The target is cyclic pyranopterin monophosphate synthase.

Target sequence: MELTHFNEEGRARMVEVTEKQETVRTAVAAGEITMRPETLELILDKKVAKGDVLAVAQVAGIMAAKKTGDLIPMCHPLNLTGVDISFTIKVPDTIEAKAKVTCVGKTGVEMEALTAVSVTLLTIYDMVKAVEKGMVIKNIRLLEKTGGKSGDYRREE

Starting binder: QSPLKVDLTEEEAEEIAKEFEENGIPPDVEPPEDEKGDGDYRELRVNLDDLSDEQLRIIVEVLRR

Modelled complex:
Amino acid sequence: MELTHFNEEGRARMVEVTEKQETVRTAVAAGEITMRPETLELILDKKVAKGDVLAVAQVAGIMAAKKTGDLIPMCHPLNLTGVDISFTIKVPDTIEAKAKVTCVGKTGVEMEALTAVSVTLLTIYDMVKAVEKGMVIKNIRLLEKTGGKSGDYRREE
Amino acid sequence: QSPLKVDLTEEEAEEIAKEFEENGIPPDVEPPEDEKGDGDYRELRVNLDDLSDEQLRIIVEVLRR
């Protein structure tokens, strides 16, 4: 793809301006942390001494999404308009975290969504590791992205 | 956007809500939805939109106590 003008007298400039316009961009990522069923029960019953594990992890993930440009080289800082983190309990042994990130801008937010999920899961691990060091973070993946010029992406599952 | 939701005892919710208000973090304290147990618990809700990085850090610090 090339951003050169259509001819030498000026029509290409409209195409270039259009390609630089801000759009609403979204991305959804997910990941999982697995553990012994007894550890999961402790998290859900709030018997982990470090406080409300999922609430803290939710906030940590939001903070991480906003700091992605500081963590991932070549990611530009973005002004995010939304970061939504949610959890699904997969009985008997798994917590799934999802992050939906939204911005208005010229670049996609898939790295922000992936970083949010990653740090959310790391925060669960950190708060719970005194109970179980053997927890496994796995399956961090992009589920969906929209609003980019290359078209939408949706993971088939 | 999903708000922060934390189930706390009534005493914890009041203390934490006061601290959040002092730092410009507007809390909402309600009885929990679908509560099944005694009525001593409250649900603290916080809209995380438009909070500064410092306000988010305060939330984490308080909730980890």

All structures and binding effects described here are computed predictions, and none has been measured.

The first variant makes Gln1Ile and Ser2Tyr in the binder's N-terminal loop, and predicted affinity is far lower. In the parent, these residues hydrogen-bond to target Val83 and Asp84. Isoleucine has no polar side chain and tyrosine is much bulkier than serine, so the pair may disrupt that attachment, though the variant cannot be placed reliably on the target.

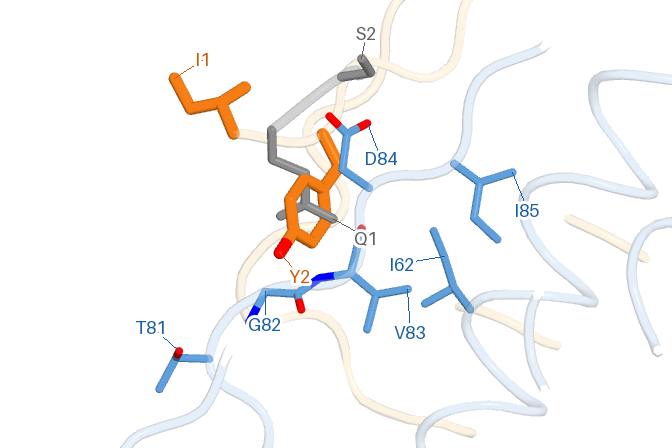
Gln1Ile and Ser2Tyr on the parent's pose near target Val83 and Asp84, with old side chains gray, new ones orange and the target blue. Dashes in these pictures mark polar contacts in a single prediction; the description keeps to bonds found in a majority of the models.

Lys5Ile, Asp7Leu and Ile59Asp together also give far lower predicted affinity. No dependable binding mode emerges. Leucine cannot keep the salt bridge from the binder's first strand to target Lys46, and binder position 59, in the second helix, now carries a charge where it lay near hydrophobic target Val59. Either could contribute.

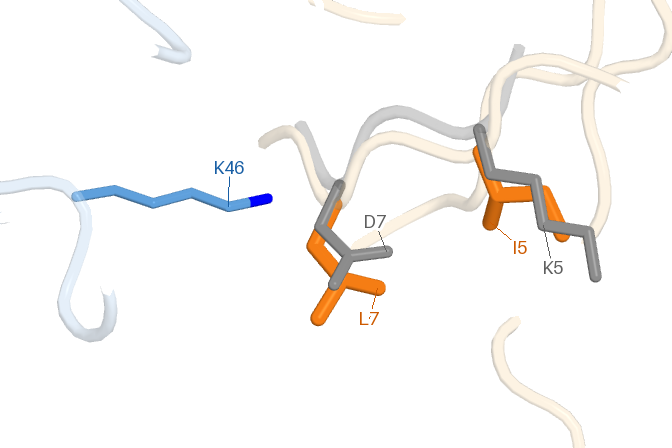
Lys5Ile and Asp7Leu on the parent's pose, with target Lys46.

With Asp7Tyr and Val60Thr, predicted affinity is lower. The tyrosine only grazes target Lys46, giving up the salt bridge. The threonine keeps the helix's contact with target Val59 and adds Val56, but its hydroxyl may suit these nonpolar neighbors poorly. The starting design remains the parent.

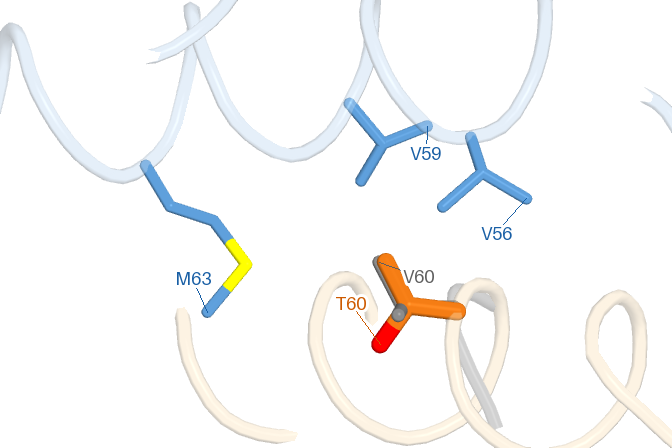
Val60Thr beside target Val56, Val59 and Met63.

Two loop mutations, Pro3Leu and Gly37Leu, raise predicted affinity and are carried forward. Binder Leu3 only brushes the target and Leu37 makes no lasting contact, so direct packing does not explain the gain. The binder shifts: its Gln1 and Ser2 bond to the backbone of target Thr81 and Val83, and its Leu4 gains target Gln58, while the bonds to target Asp84 and the Lys46 salt bridge disappear.

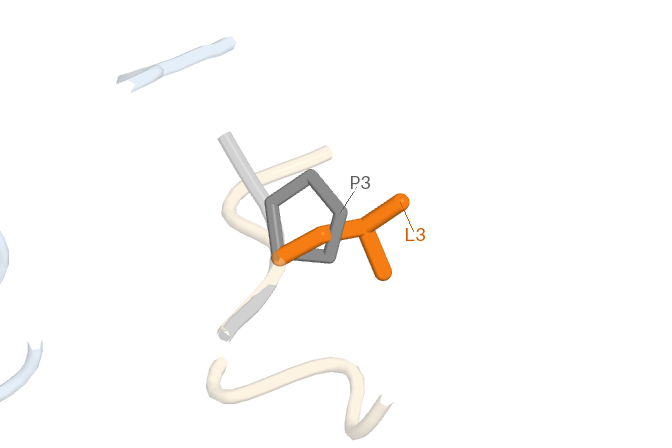
Pro3Leu, with the earlier binder overlaid on the new pose.

Combining Gln1Gly, Ser2Leu and Arg64Leu leaves predicted affinity far below the new parent's. Binder Leu2 trades a hydrogen bond for packing against target Ile62, Lys66, Leu80 and Val83, and Leu64 settles on target Val56 and Met127, which the arginine only skimmed. The added packing may not repay losses elsewhere, including binder Asp49's salt bridge to target Lys66.

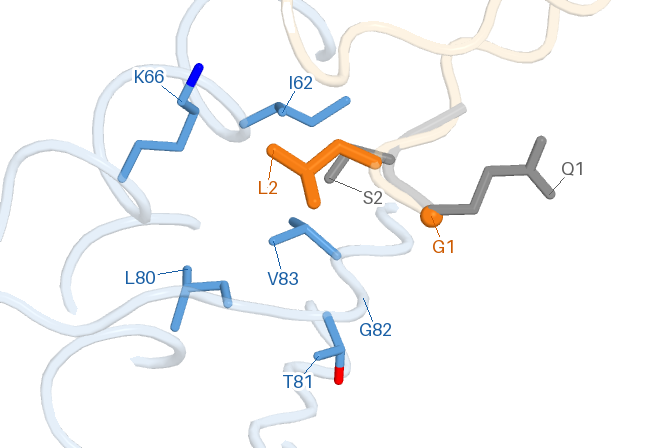
Gln1Gly and Ser2Leu near target Ile62, Lys66, Thr81 and Val83.

Predicted affinity is lower for Leu4Gln with Arg57Gln. Binder Leu4 rests on target Ala55, Gln58 and Val59, whereas Gln4 finds no stable partner in a shifted pose. Losing that hydrophobic anchor may outweigh the new contact between binder Gln57, in the second helix, and target Met63.

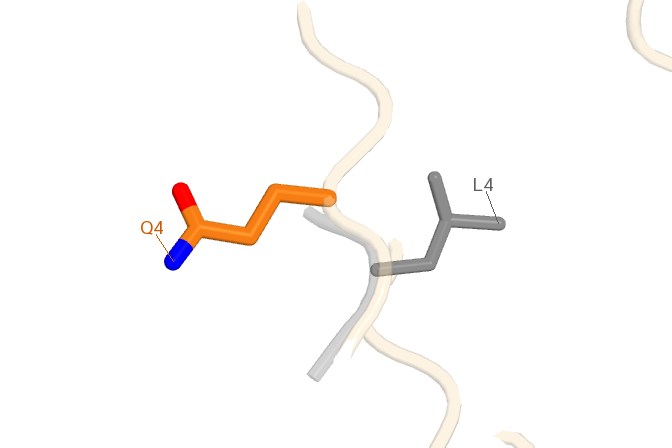
Leu4Gln, with the parent overlaid on the variant's pose.

Ser2Leu and Arg64Leu, with binder Gln1 left intact, lower predicted affinity. Both leucines again find hydrophobic partners, and the hydrogen bond to target Val83 and salt bridge to target Lys66 again vanish. The drop is smaller than when Gln1Gly is included, suggesting that glutamine serves better than glycine here.

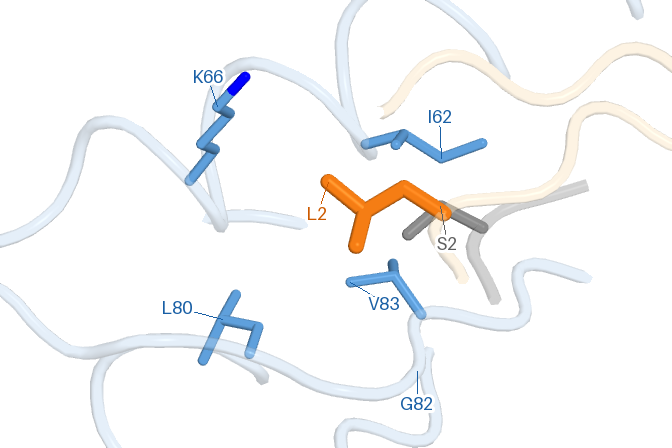
Ser2Leu among target Ile62, Lys66, Leu80 and Val83.

Pairing Leu4Gln with Arg64Leu makes predicted affinity far lower. At the end of the binder's helix, Leu64 lies against target Val56, but binder Gln4 is disengaged and the N-terminal loop loses its hydrogen bonds to target Thr81, Val83 and Gln58. New salt bridges from binder Asp53 to target Lys66 and Lys67 apparently cannot compensate.

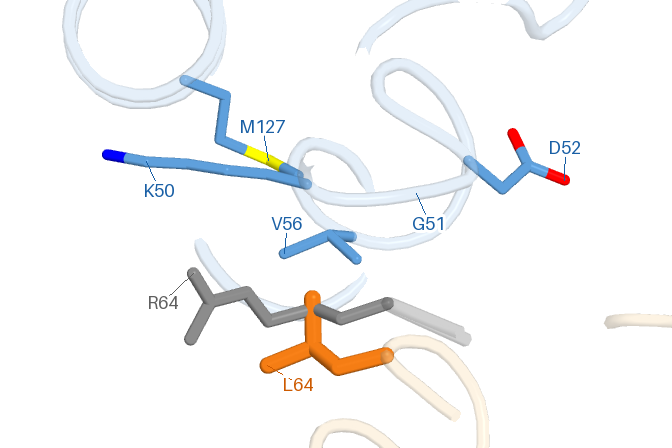
Arg64Leu near target Val56 and Met127.

A variant carrying Gln1Gly, Leu4Gln and Val29Ile has far lower predicted affinity too. Binder position 1 moves its backbone bond from target Thr81 to Val83, and Gln4 hardly reaches target Gln58. Binder position 29, in the second strand, has no consistent target contact before or after, so a loosened N-terminal loop is the likelier cause.

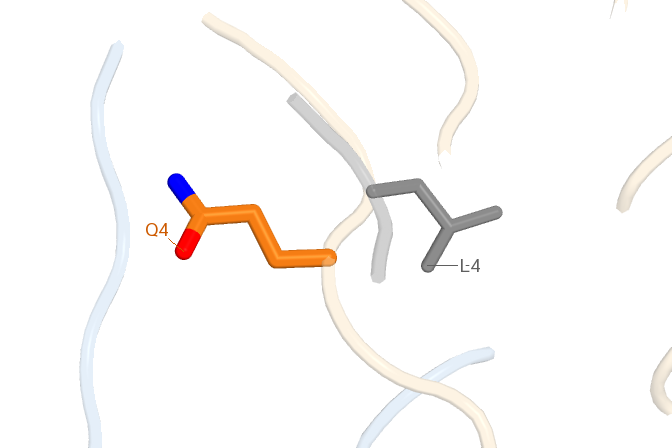
Leu4Gln in the triple variant, with the parent superimposed.

Leu4Gln with Asp7Ile gives higher predicted affinity, and this variant becomes the parent. In a shifted pose, binder Gln4 nestles against target Leu54, Ala55 and Phe87 while its backbone bonds to target Gln58. Binder Gln1 now bonds to target Gln58 and Ile85. Ile7 gives up the aspartate's backbone bond to target Lys46, which may free the loop to resettle. Since Leu4Gln also appears in variants with lower predicted affinity, any benefit seems to depend on its context.

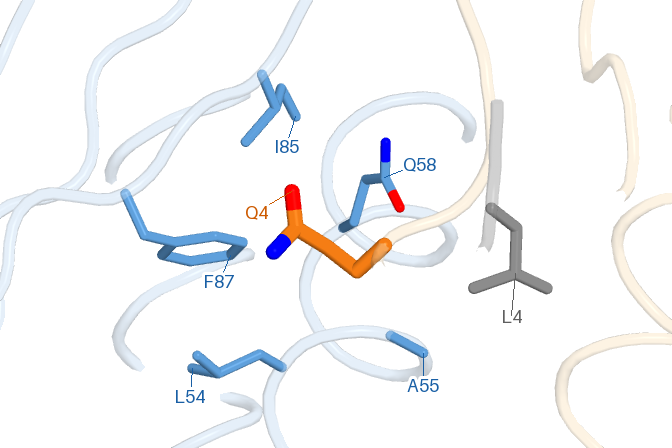
Leu4Gln near target Leu54, Ala55 and Phe87, with the earlier binder overlaid on the new pose.

Predicted affinity falls steeply with Leu3Ile, Val6Thr and Asp53Glu. Conservative as they look, the two loop mutations lose their packing on target Ala55 and Asp52, and the longer acid in the helix loses the salt bridge to target Lys66. The binder also moves, suggesting that side-chain shape and reach matter at one or more of these sites.

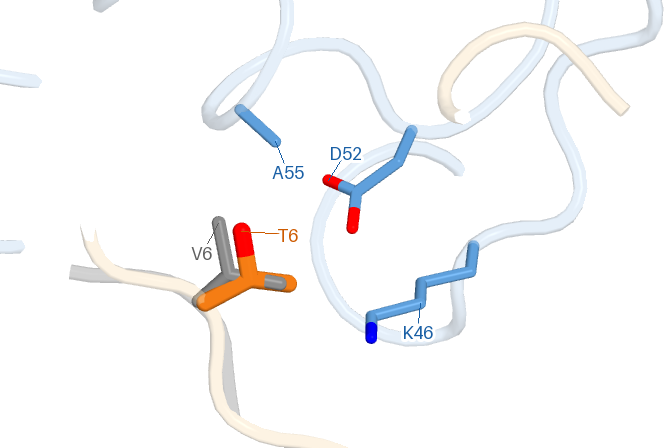
Val6Thr near target Lys46, Asp52 and Ala55, with the parent superimposed.

For Gln1Arg with Lys5Gln, predicted affinity is far lower. The parent's Gln1 fits against target Asp84 and Ile85 and bonds to Gln58, an arrangement that a longer, charged arginine may not reproduce. Binder Lys5 has only glancing contacts to lose, but without a trustworthy pose for the variant the cause stays uncertain.

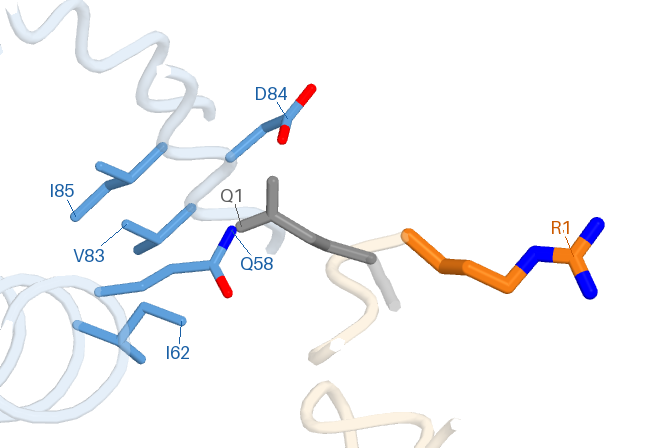
Gln1Arg near target Gln58, Asp84 and Ile85.

Leu51Val and Val60Leu sharply lower predicted affinity. Again the binding mode is unresolved. In the parent, loop residue Leu51 only skims target Lys66, while Val60 sits directly on target Val59, where a larger leucine might crowd the two helices.

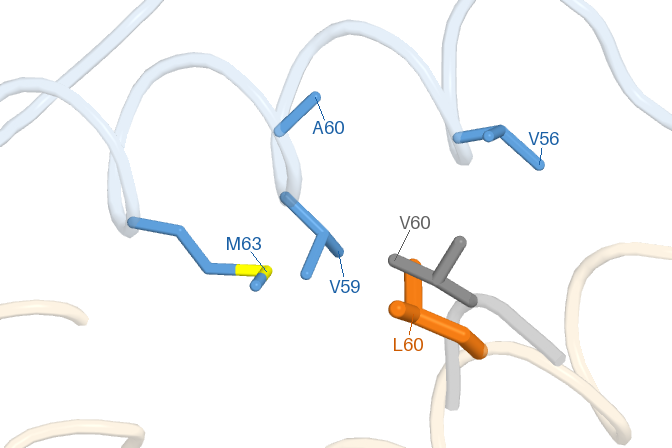
Val60Leu facing target Val56, Val59, Ala60 and Met63.

Lys5Asn and the C-terminal Arg65His yield lower predicted affinity. Both positions touch the target only lightly before and after. Binder Gln4, however, loses its packing against target Leu54, Ala55 and Phe87, which points to an indirect cost.

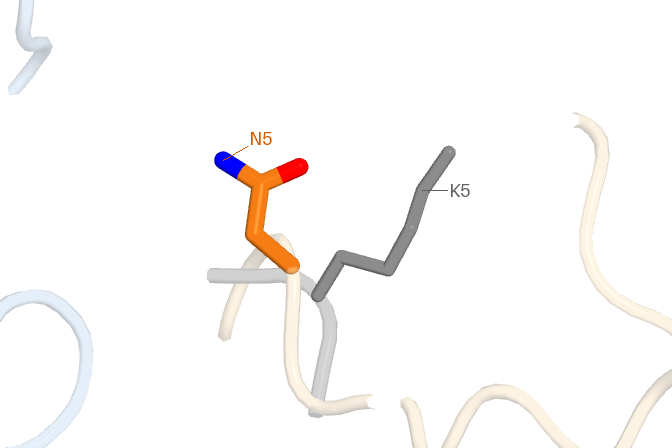
Lys5Asn in the binder.

With Leu51Ile and Leu56Tyr, predicted affinity is far lower and the parent stays. Binder Ile51 gains target Met63, and Tyr56 covers target Val59 and Met63 as the leucine did. Yet the pose changes and binder Gln1 loses its hold on target Gln58, Asp84 and Ile85, perhaps because the bulkier ring displaces the binder.

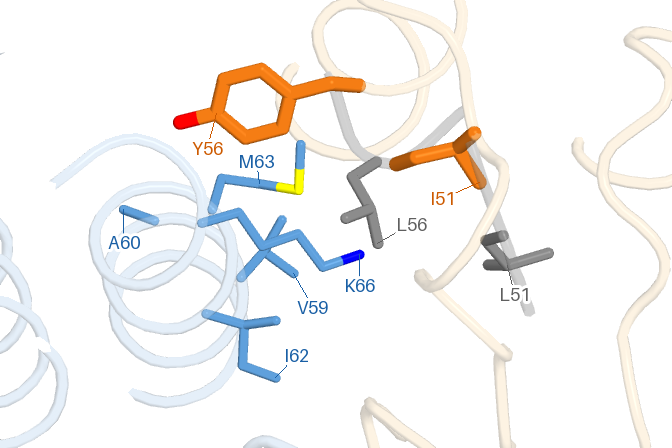
Leu51Ile and Leu56Tyr near target Val59, Met63 and Lys66.

Lys5Pro, Pro27Ala and Arg57Gln give higher predicted affinity and are kept. Binder Pro5 accepts a backbone hydrogen bond from target Lys46, and binder Ile7 and Tyr41 now lean on target Lys46 and Lys47. Proline may help by stiffening the loop and removing a positive charge near these lysines. Binder Gln57 lies against target Met63, which the arginine only grazed, while loop residue Ala27 makes no persistent contact. The individual contributions cannot be separated.

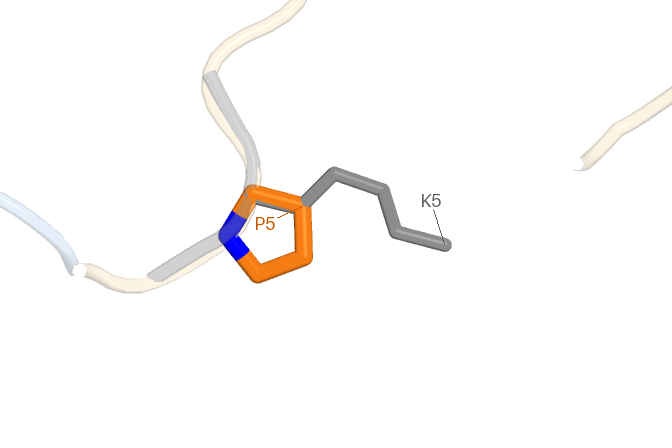
Lys5Pro in the binder.

This variant is the best overall, with far higher predicted affinity than the start and a confidently modelled interface. It carries Pro3Leu, Leu4Gln, Lys5Pro, Asp7Ile, Pro27Ala, Gly37Leu and Arg57Gln.

Final binder: QSLQPVILTEEEAEEIAKEFEENGIPADVEPPEDEKLDGDYRELRVNLDDLSDEQLQIIVEVLRR

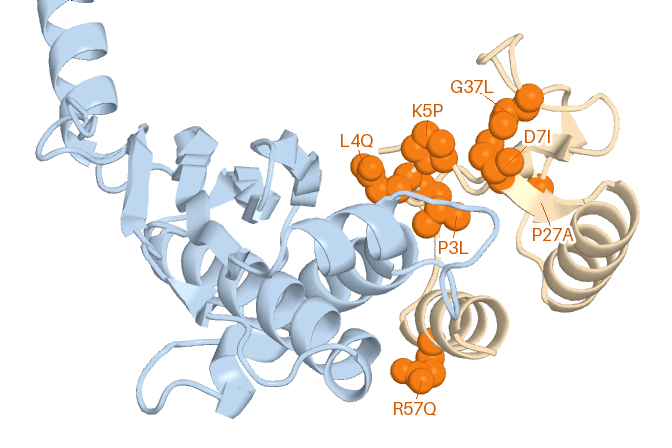
The final complex, with the target pale blue, the binder pale orange and side chains changed from the start as orange spheres.

The predictions favor a binder that holds this target with both its N-terminal loop and its second helix. In the loop, they favor Gln1 against target Asp84 and Ile85, a small Ser2 whose backbone bonds to target Gln58, and nonpolar Leu3 and Val6 on target Ala55 and Asp52. Binder Gln4 suits the site at target Leu54 and Phe87 when accompanied by Ile7, which joins Pro5 at target Lys46.

In the helix, they favor aliphatic Leu56 and Val60 over target Val59, with Leu56 and neutral Gln57 covering target Met63. Charges flank this patch: binder Asp53 pairs with target Lys66, and binder Arg64 with target Asp126.

The changes to avoid are replacing binder Gln1, adding bulk at positions 2, 56 or 60, putting threonine at 6 or 60, lengthening Asp53, and exchanging Arg64 for leucine. Each caution comes from combined mutations, but together they suggest that extra hydrophobic contact does little for predicted affinity when it costs existing hydrogen bonds and salt bridges.